Client: The target is a DUF433 domain-containing protein from Cyanobacteriota.

Target sequence: MTTAVDIGTLIVRTPGTCGGRPRIAETRITVENIAIDFNAGLTPEQIIDEKPHLTLAQIYGALAYYYANKDQIDADIAAENAEWERLEAEYMVGKVS

Starting nanobody: QVQLQESGGGLVQPGGSLRLSCAASGFTFGLFKDNWVRQAPGEGREWVSSIKNYGGSTYYADSVKGRFTIARDNVKNTLYLLMDSLKSDDTAVYYCARLVFIIGGDLTIEDSWGQGTQVTVSS

Predicted complex (target, then binder):
């Protein structure tokens, strides 16, 4: 049976899943994942070419969520990048001869 | 897991130029950093240059600053290294590598590596 999709259900947050970050329902693909690719210049169609299990509804739902929450999601991405730089410094010390 | 394949290596004279490419099959969602790393015969691996998908920031080892340019075509999922003013010390196998920032229970970094392309600078 099919019903009309309530677009408010396309994006979910679950404690313990993806650190509680907003994600496409039934996937581990976060809104910030989609936002990073979109801001890098990829179109929704290009994003789906490499992720054939997603729909345009899911991508546009993630982008709508992103733009509705842009300040917070941009801050989250920046904080994650800062934490990555800290971890990478430790990682690169072990990898550089 | 993304697969990486380098190309564009070859034999050049000192002062010459080469452009290396690294084609990625499969997209990586999230934060990643693409890297060029080289290994000369009998030496350890030496980091050369990096570019982030977030913000487009580029980074260079002091030994290549001003001579090499890293770039990424996000649509083609292809990494480039433009190498100018080549010296004999640049002779090495050049590898591309993608470091992916994984958000799970803990924050981790995972890597994927290409097979390398030989660059030889010799008169």
């Amino acid at each position: 049976m099919t019903t009309a999709v309530d677009i408010g259900t396309l994006i979910v947050r679950t404690p313990g899943t993806c650190g509680g970050r907003p994600r496409i329902a039934e996937t581990r693909i976060t809104v910030e994942n989609i936002a990073i690719d979109f801001n890098a210049g990829l179109t929704p169609e290009q994003i789906i070419d490499e992720k054939p299990h997603l729909t345009l509804a899911q991508i546009y739902g993630a982008l709508a969520y992103y733009y509705a929450n842009k300040d917070q999601i941009d801050a989250d991405i920046a904080a994650e990048n800062a934490e990555w730089e800290r971890l990478e410094a430790e990682y690169m010390v072990g990898k550089v001869s | 897991q993304v697969q990486l394949q380098e190309s564009g290596g070859g034999l050049v004279q000192p002062g010459g130029s080469l452009r290396l490419s690294c084609a990625a099959s499969g997209f990586t969602f999230g934060l990643f950093k693409d890297n060029w790393v080289r290994q000369a015969p009998g030496e350890g691996r030496e980091w050369v240059s990096s570019i982030k998908n977030y913000g487009g920031s580029t980074y260079y080892a002091d030994s290549v600053k001003g001579r090499f340019t890293i770039a990424r075509d996000n649509v083609k999922n292809t990494l480039y290294l433009l190498m100018d003013s080549l010296k004999s010390d640049d002779t090495a196998v050049y590898y591309c590598a993608r470091l992916v920032f994984i958000i799970g229970g803990d924050l981790t970094i995972e890597d994927s590596w290409g097979q390398g392309t030989q660059v030889t600078v010799s008169s």

Consultant: All structures and binding changes discussed here are computed, not measured.

Client: Numbering sequentially along each chain, what does Y54H in the binder's CDR2 do?

Consultant: It is predicted to weaken binding. Tyrosine rests against I77 and N81 on a target helix, while the histidine variant cannot be placed reliably. The smaller, more polar ring may cover that patch less well.

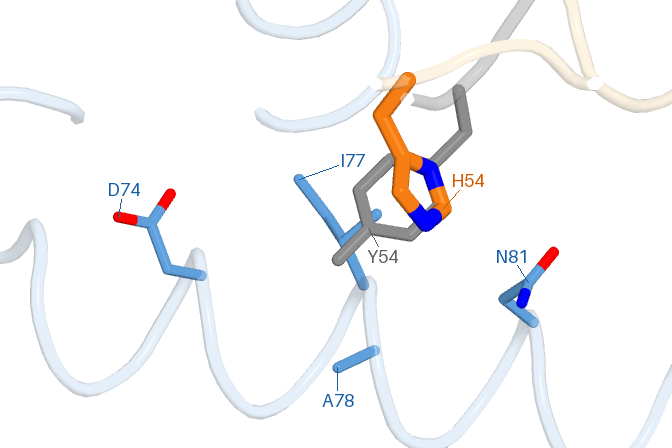
Y54H overlaid on the earlier pose, with the old side chain gray, the new one orange, and target residues D74, I77, A78 and N81 blue. These views use one predicted model apiece and draw its polar contacts as dashes; some don't hold up in repeat predictions, and the text doesn't count them.

Client: What about I103L in CDR3?

Consultant: Predicted binding is about the same. Isoleucine touches the target's R21 and E80; leucine keeps only E80, and binder W47 loses target M92. The similar side chain seems tolerated, but the starting design remains the current lead.

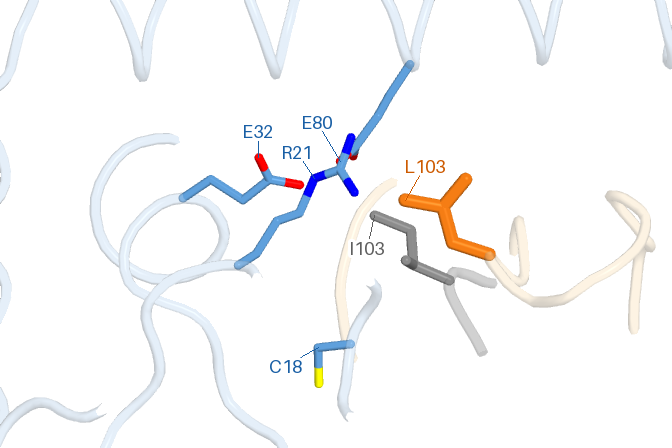
I103L beside target residues C18, R21, E32 and E80.

Client: And F27D in CDR1?

Consultant: That is a predicted gain. Phenylalanine lies against target E50, whereas aspartate only grazes the target loop from E50 to H53. Elsewhere, binder L99 and D111 add packing against target M92 and Y91 respectively, while binder K52 loses its hydrogen bond to target N81. A polar residue may suit this charged loop better than a ring does. This variant becomes the current lead.

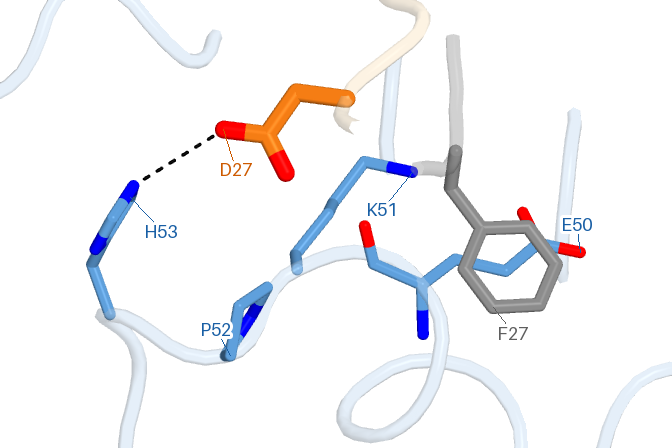
F27D near target E50, K51, P52 and H53, with the old binder overlaid on the new pose.

Client: How does F101T in CDR3 fare?

Consultant: It is expected to be a weaker binder. The ring spans target E80 and W84, but threonine scarcely reaches W84. Binder I103 also loses target E80, though binder R45 picks up target V96. A broad hydrophobic face probably matters here, and F101 stays.

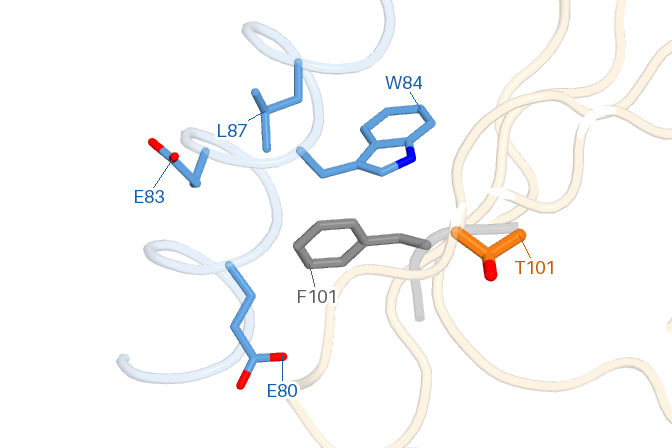
F101T with target residues E80, E83, W84 and L87.

Client: What happens with D111Y, also in CDR3?

Consultant: The mutation is computed to be unfavorable. Aspartate hydrogen-bonds to and nestles against target Y91, and forms a salt bridge with target K95. Tyrosine trades all that for a faint touch on target V96. Binder L99 moves its contacts from target Y91 and M92 to W84, and binder K33 loses packing against target E88. Bulk seems a poor substitute for those polar bonds.

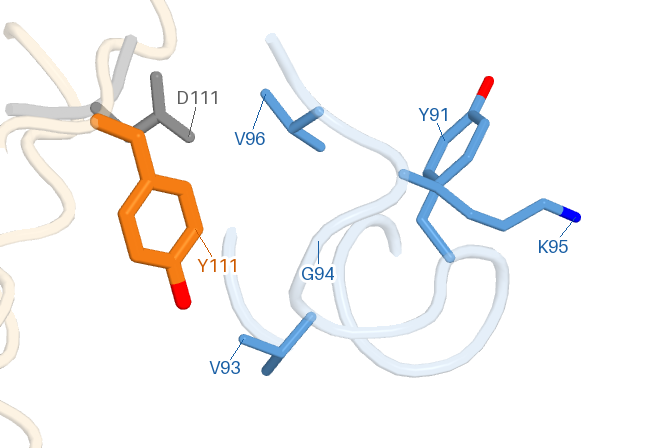
D111Y among target residues Y91, K95 and V96.

Client: What does K33N in CDR1 do?

Consultant: It brings a large predicted loss. Lysine lies along target W84 and E88 and pairs with the latter's negative charge. Asparagine is shorter and neutral, but with no dependable pose for this variant, the cause remains uncertain.

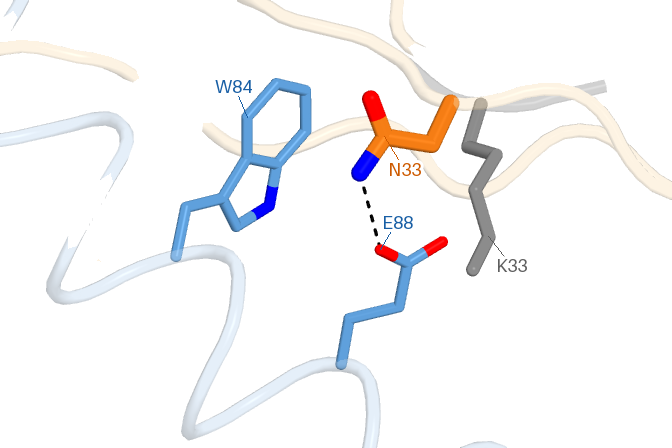
K33N next to target W84 and E88.

Client: And L31N in the same loop?

Consultant: By the model, it is far less likely to bind. Leucine fits among target I36, E80, N81 and W84. The asparagine variant has no trustworthy placement; plausibly, a polar amide is costly to bury where leucine meets isoleucine and tryptophan. The current lead still carries only F27D.

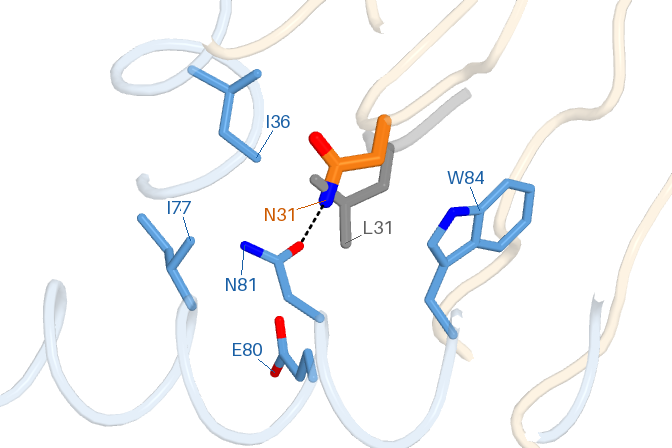
L31N amid target residues I36, I77, E80, N81 and W84.

Client: How about I103W in CDR3?

Consultant: Binding is predicted to weaken. Tryptophan keeps isoleucine's contacts with target R21 and E80 and adds C18, so the contacts do not explain the loss. Touching more of the target need not help.

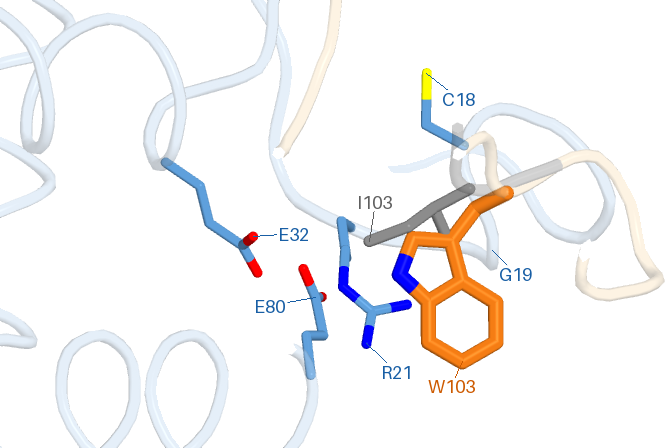
I103W with target residues C18, R21 and E80.

Client: What comes of K33S in CDR1?

Consultant: It is predicted to strengthen binding. Serine gives up lysine's packing and salt bridge for a hydrogen bond to target E88, and binder F101 gains contact with target L87. Since asparagine fares so badly, shortening alone cannot be the reason; a compact hydroxyl may fit this spot particularly well. The current lead is now F27D+K33S.

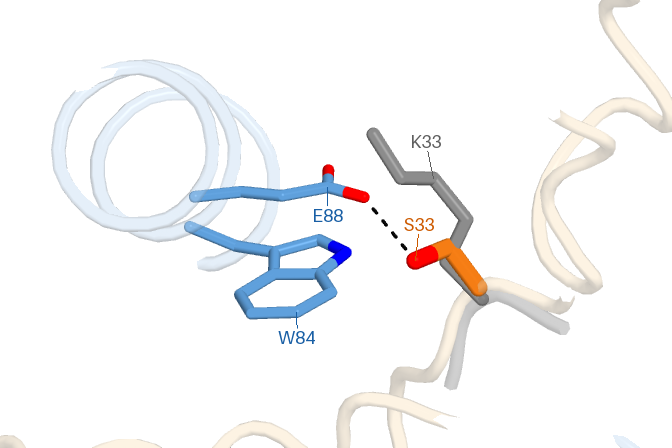
K33S beside target W84 and E88.

Client: What about D111G in CDR3?

Consultant: This variant is expected to be a much weaker binder. Glycine makes no lasting contact, so the bonds to target Y91 and K95 vanish. Binder I109 also loses target W84 and L87, and binder I103 loses target E80, although binder S33 and L107 gain target W84. Together with D111Y, this suggests that aspartate's polar bonds help hold CDR3 in place.

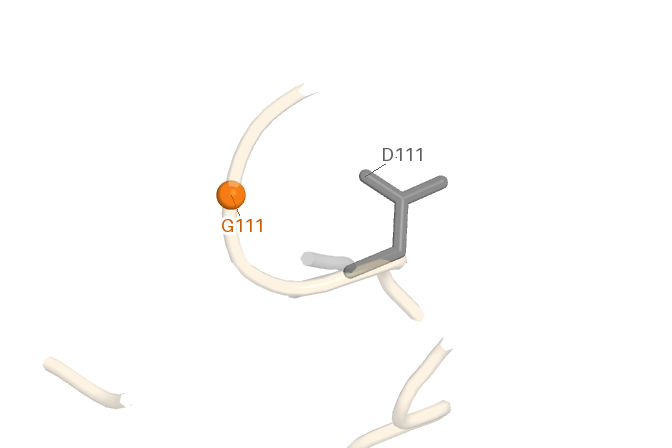
D111G with the old binder overlaid on the new pose and no target residue near enough to draw.

Client: And D27K in CDR1?

Consultant: The charge reversal is computed to be favorable. Aspartate only skims target E50, K51 and H53, while lysine lies against E50 and forms a salt bridge with target D37. Binder F29 also gains target I47. A long, positive side chain plausibly suits these two acidic neighbors. K27 joins S33 in the current lead.

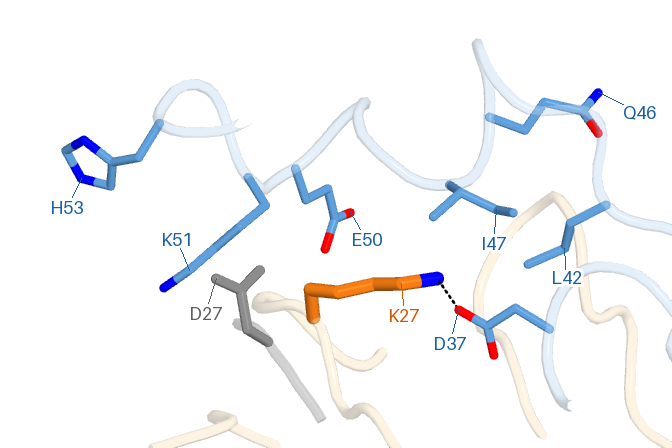
D27K with target residues including D37, I47, E50, K51 and H53.

Client: What does G26N, next door, do?

Consultant: It is predicted to weaken binding sharply. Glycine hardly meets target E50, and the variant yields no reliable pose. So slight a contact does not account for the loss.

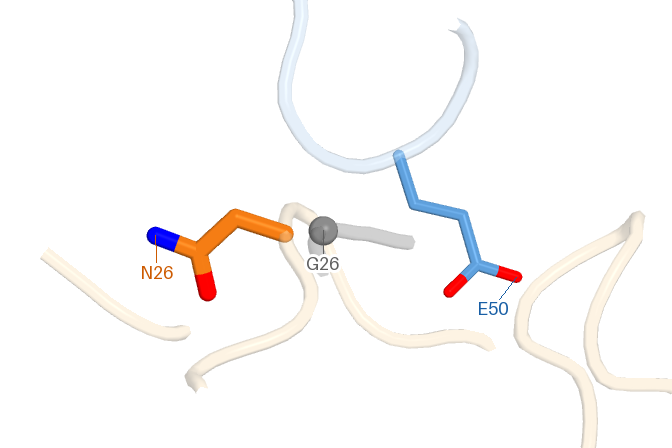
G26N near target E50.

Client: How does F32I in CDR1 turn out?

Consultant: It is a large predicted loss. Phenylalanine only brushes target W84, yet the isoleucine variant cannot be positioned with confidence. The ring may support the binder's own loop, though the contacts cannot show that.

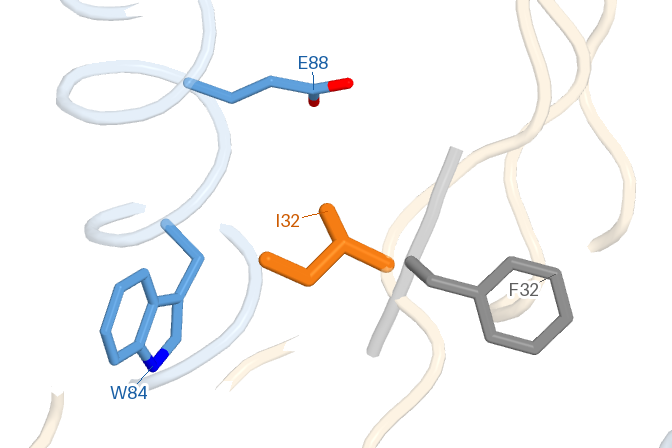
F32I alongside target W84 and E88.

Client: And Y54S in CDR2?

Consultant: The model makes it less likely to bind. Serine hydrogen-bonds to target N81 but gives up tyrosine's packing there and on target I77. Binder K52 goes from a salt bridge with target E85 to simple packing, and binder F29 loses target I47. As with histidine, a smaller residue seems unable to replace tyrosine's coverage.

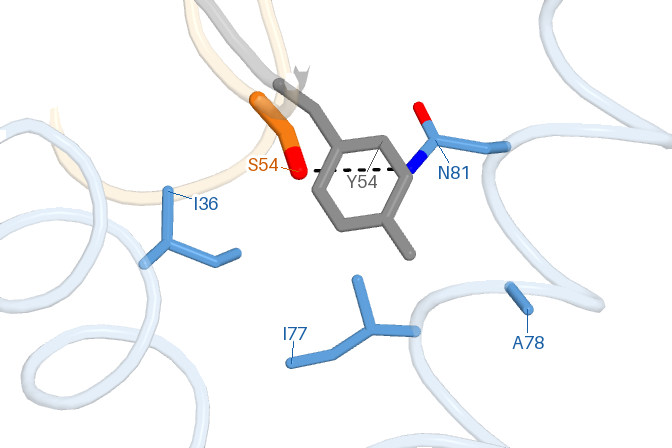
Y54S with target residues I36, I77, A78 and N81.

Client: What about G26R in CDR1?

Consultant: Predicted binding is essentially unchanged, so the current lead keeps glycine. Arginine likewise just grazes target E50. Binder K27 loses its salt bridge to target D37, while binder F29 gains contact with that residue. This tolerance means the G26N loss cannot be put down to a simple need for glycine or a lack of room.

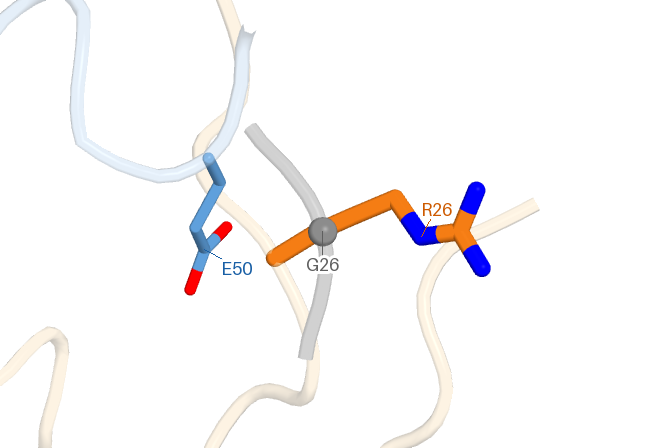
G26R beside target E50.

Client: What is the effect of S33G in CDR1?

Consultant: It is computed to be strongly unfavorable. Glycine lacks the hydroxyl that bonds to target E88, and no convincing pose emerges. Losing that bond, perhaps along with added loop flexibility, could explain it. Smallness alone is evidently not serine's advantage.

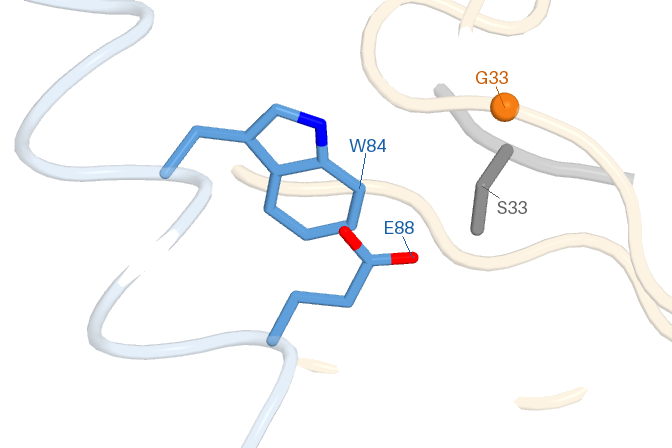
S33G overlaid on the earlier pose, near target W84 and E88.

Client: And K27F in CDR1?

Consultant: It is expected to be a far weaker binder. Phenylalanine still rests on target E50, but the salt bridge to target D37 is gone and the binder shifts position. This agrees with F27D in suggesting that the site prefers a charged side chain to an aromatic one. The bridge may not be the whole reason, since G26R loses it at no clear cost.

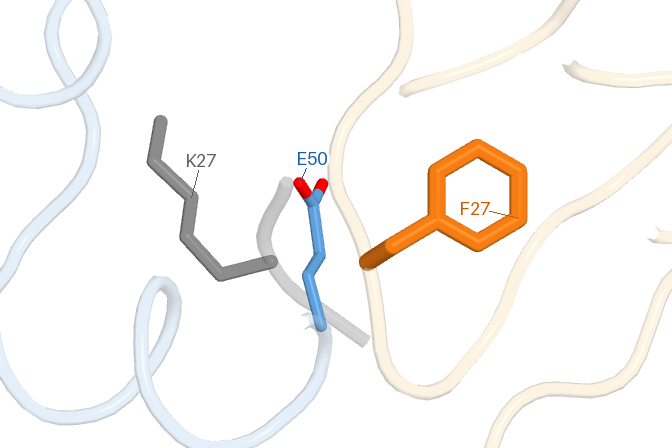
K27F near target E50, with the old binder overlaid on the new pose.

Client: Which design comes out best overall?

Consultant: The one carrying F27K+K33S relative to the start. It is predicted to bind far more strongly than the starting nanobody, and its interface is modelled with confidence.

Its sequence: QVQLQESGGGLVQPGGSLRLSCAASGKTFGLFSDNWVRQAPGEGREWVSSIKNYGGSTYYADSVKGRFTIARDNVKNTLYLLMDSLKSDDTAVYYCARLVFIIGGDLTIEDSWGQGTQVTVSS

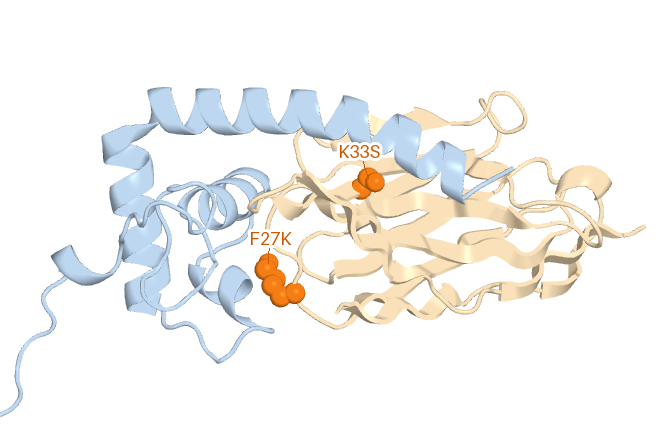
The whole final complex, with the target pale blue, the binder pale orange, and the side chains changed by F27K+K33S as orange spheres.

Client: So what does this target want from a binder?

Consultant: The predictions favor hydrophobic cover along the target's helical stretch from I77 to M92, centered on W84. The binder's L31, L99, F101 and I109 all meet that tryptophan, with Y54, I103 and L107 extending the cover. Leucine suits binder position 31, large rings suit 54 and 101, and a medium aliphatic chain suits 103. Binder F29 occupies a separate patch that includes target I29, I34, I47 and L54.

Around that core, they favor matched polar partners: lysine at binder position 27 for target D37 and E50, serine at 33 for target E88, and aspartate at 111 for target Y91 and K95. Binder K52 also pairs with target E85 and E88, though no variant tests it.

In the binder, the predictions argue against smaller, more polar residues at 54 or 101, tryptophan at 103, phenylalanine at 27, and tyrosine or glycine at 111. CDR1 calls for particular care: asparagine at 26, 31 or 33, isoleucine at 32 and glycine at 33 all bring large predicted losses, even where the original residue scarcely touches the target.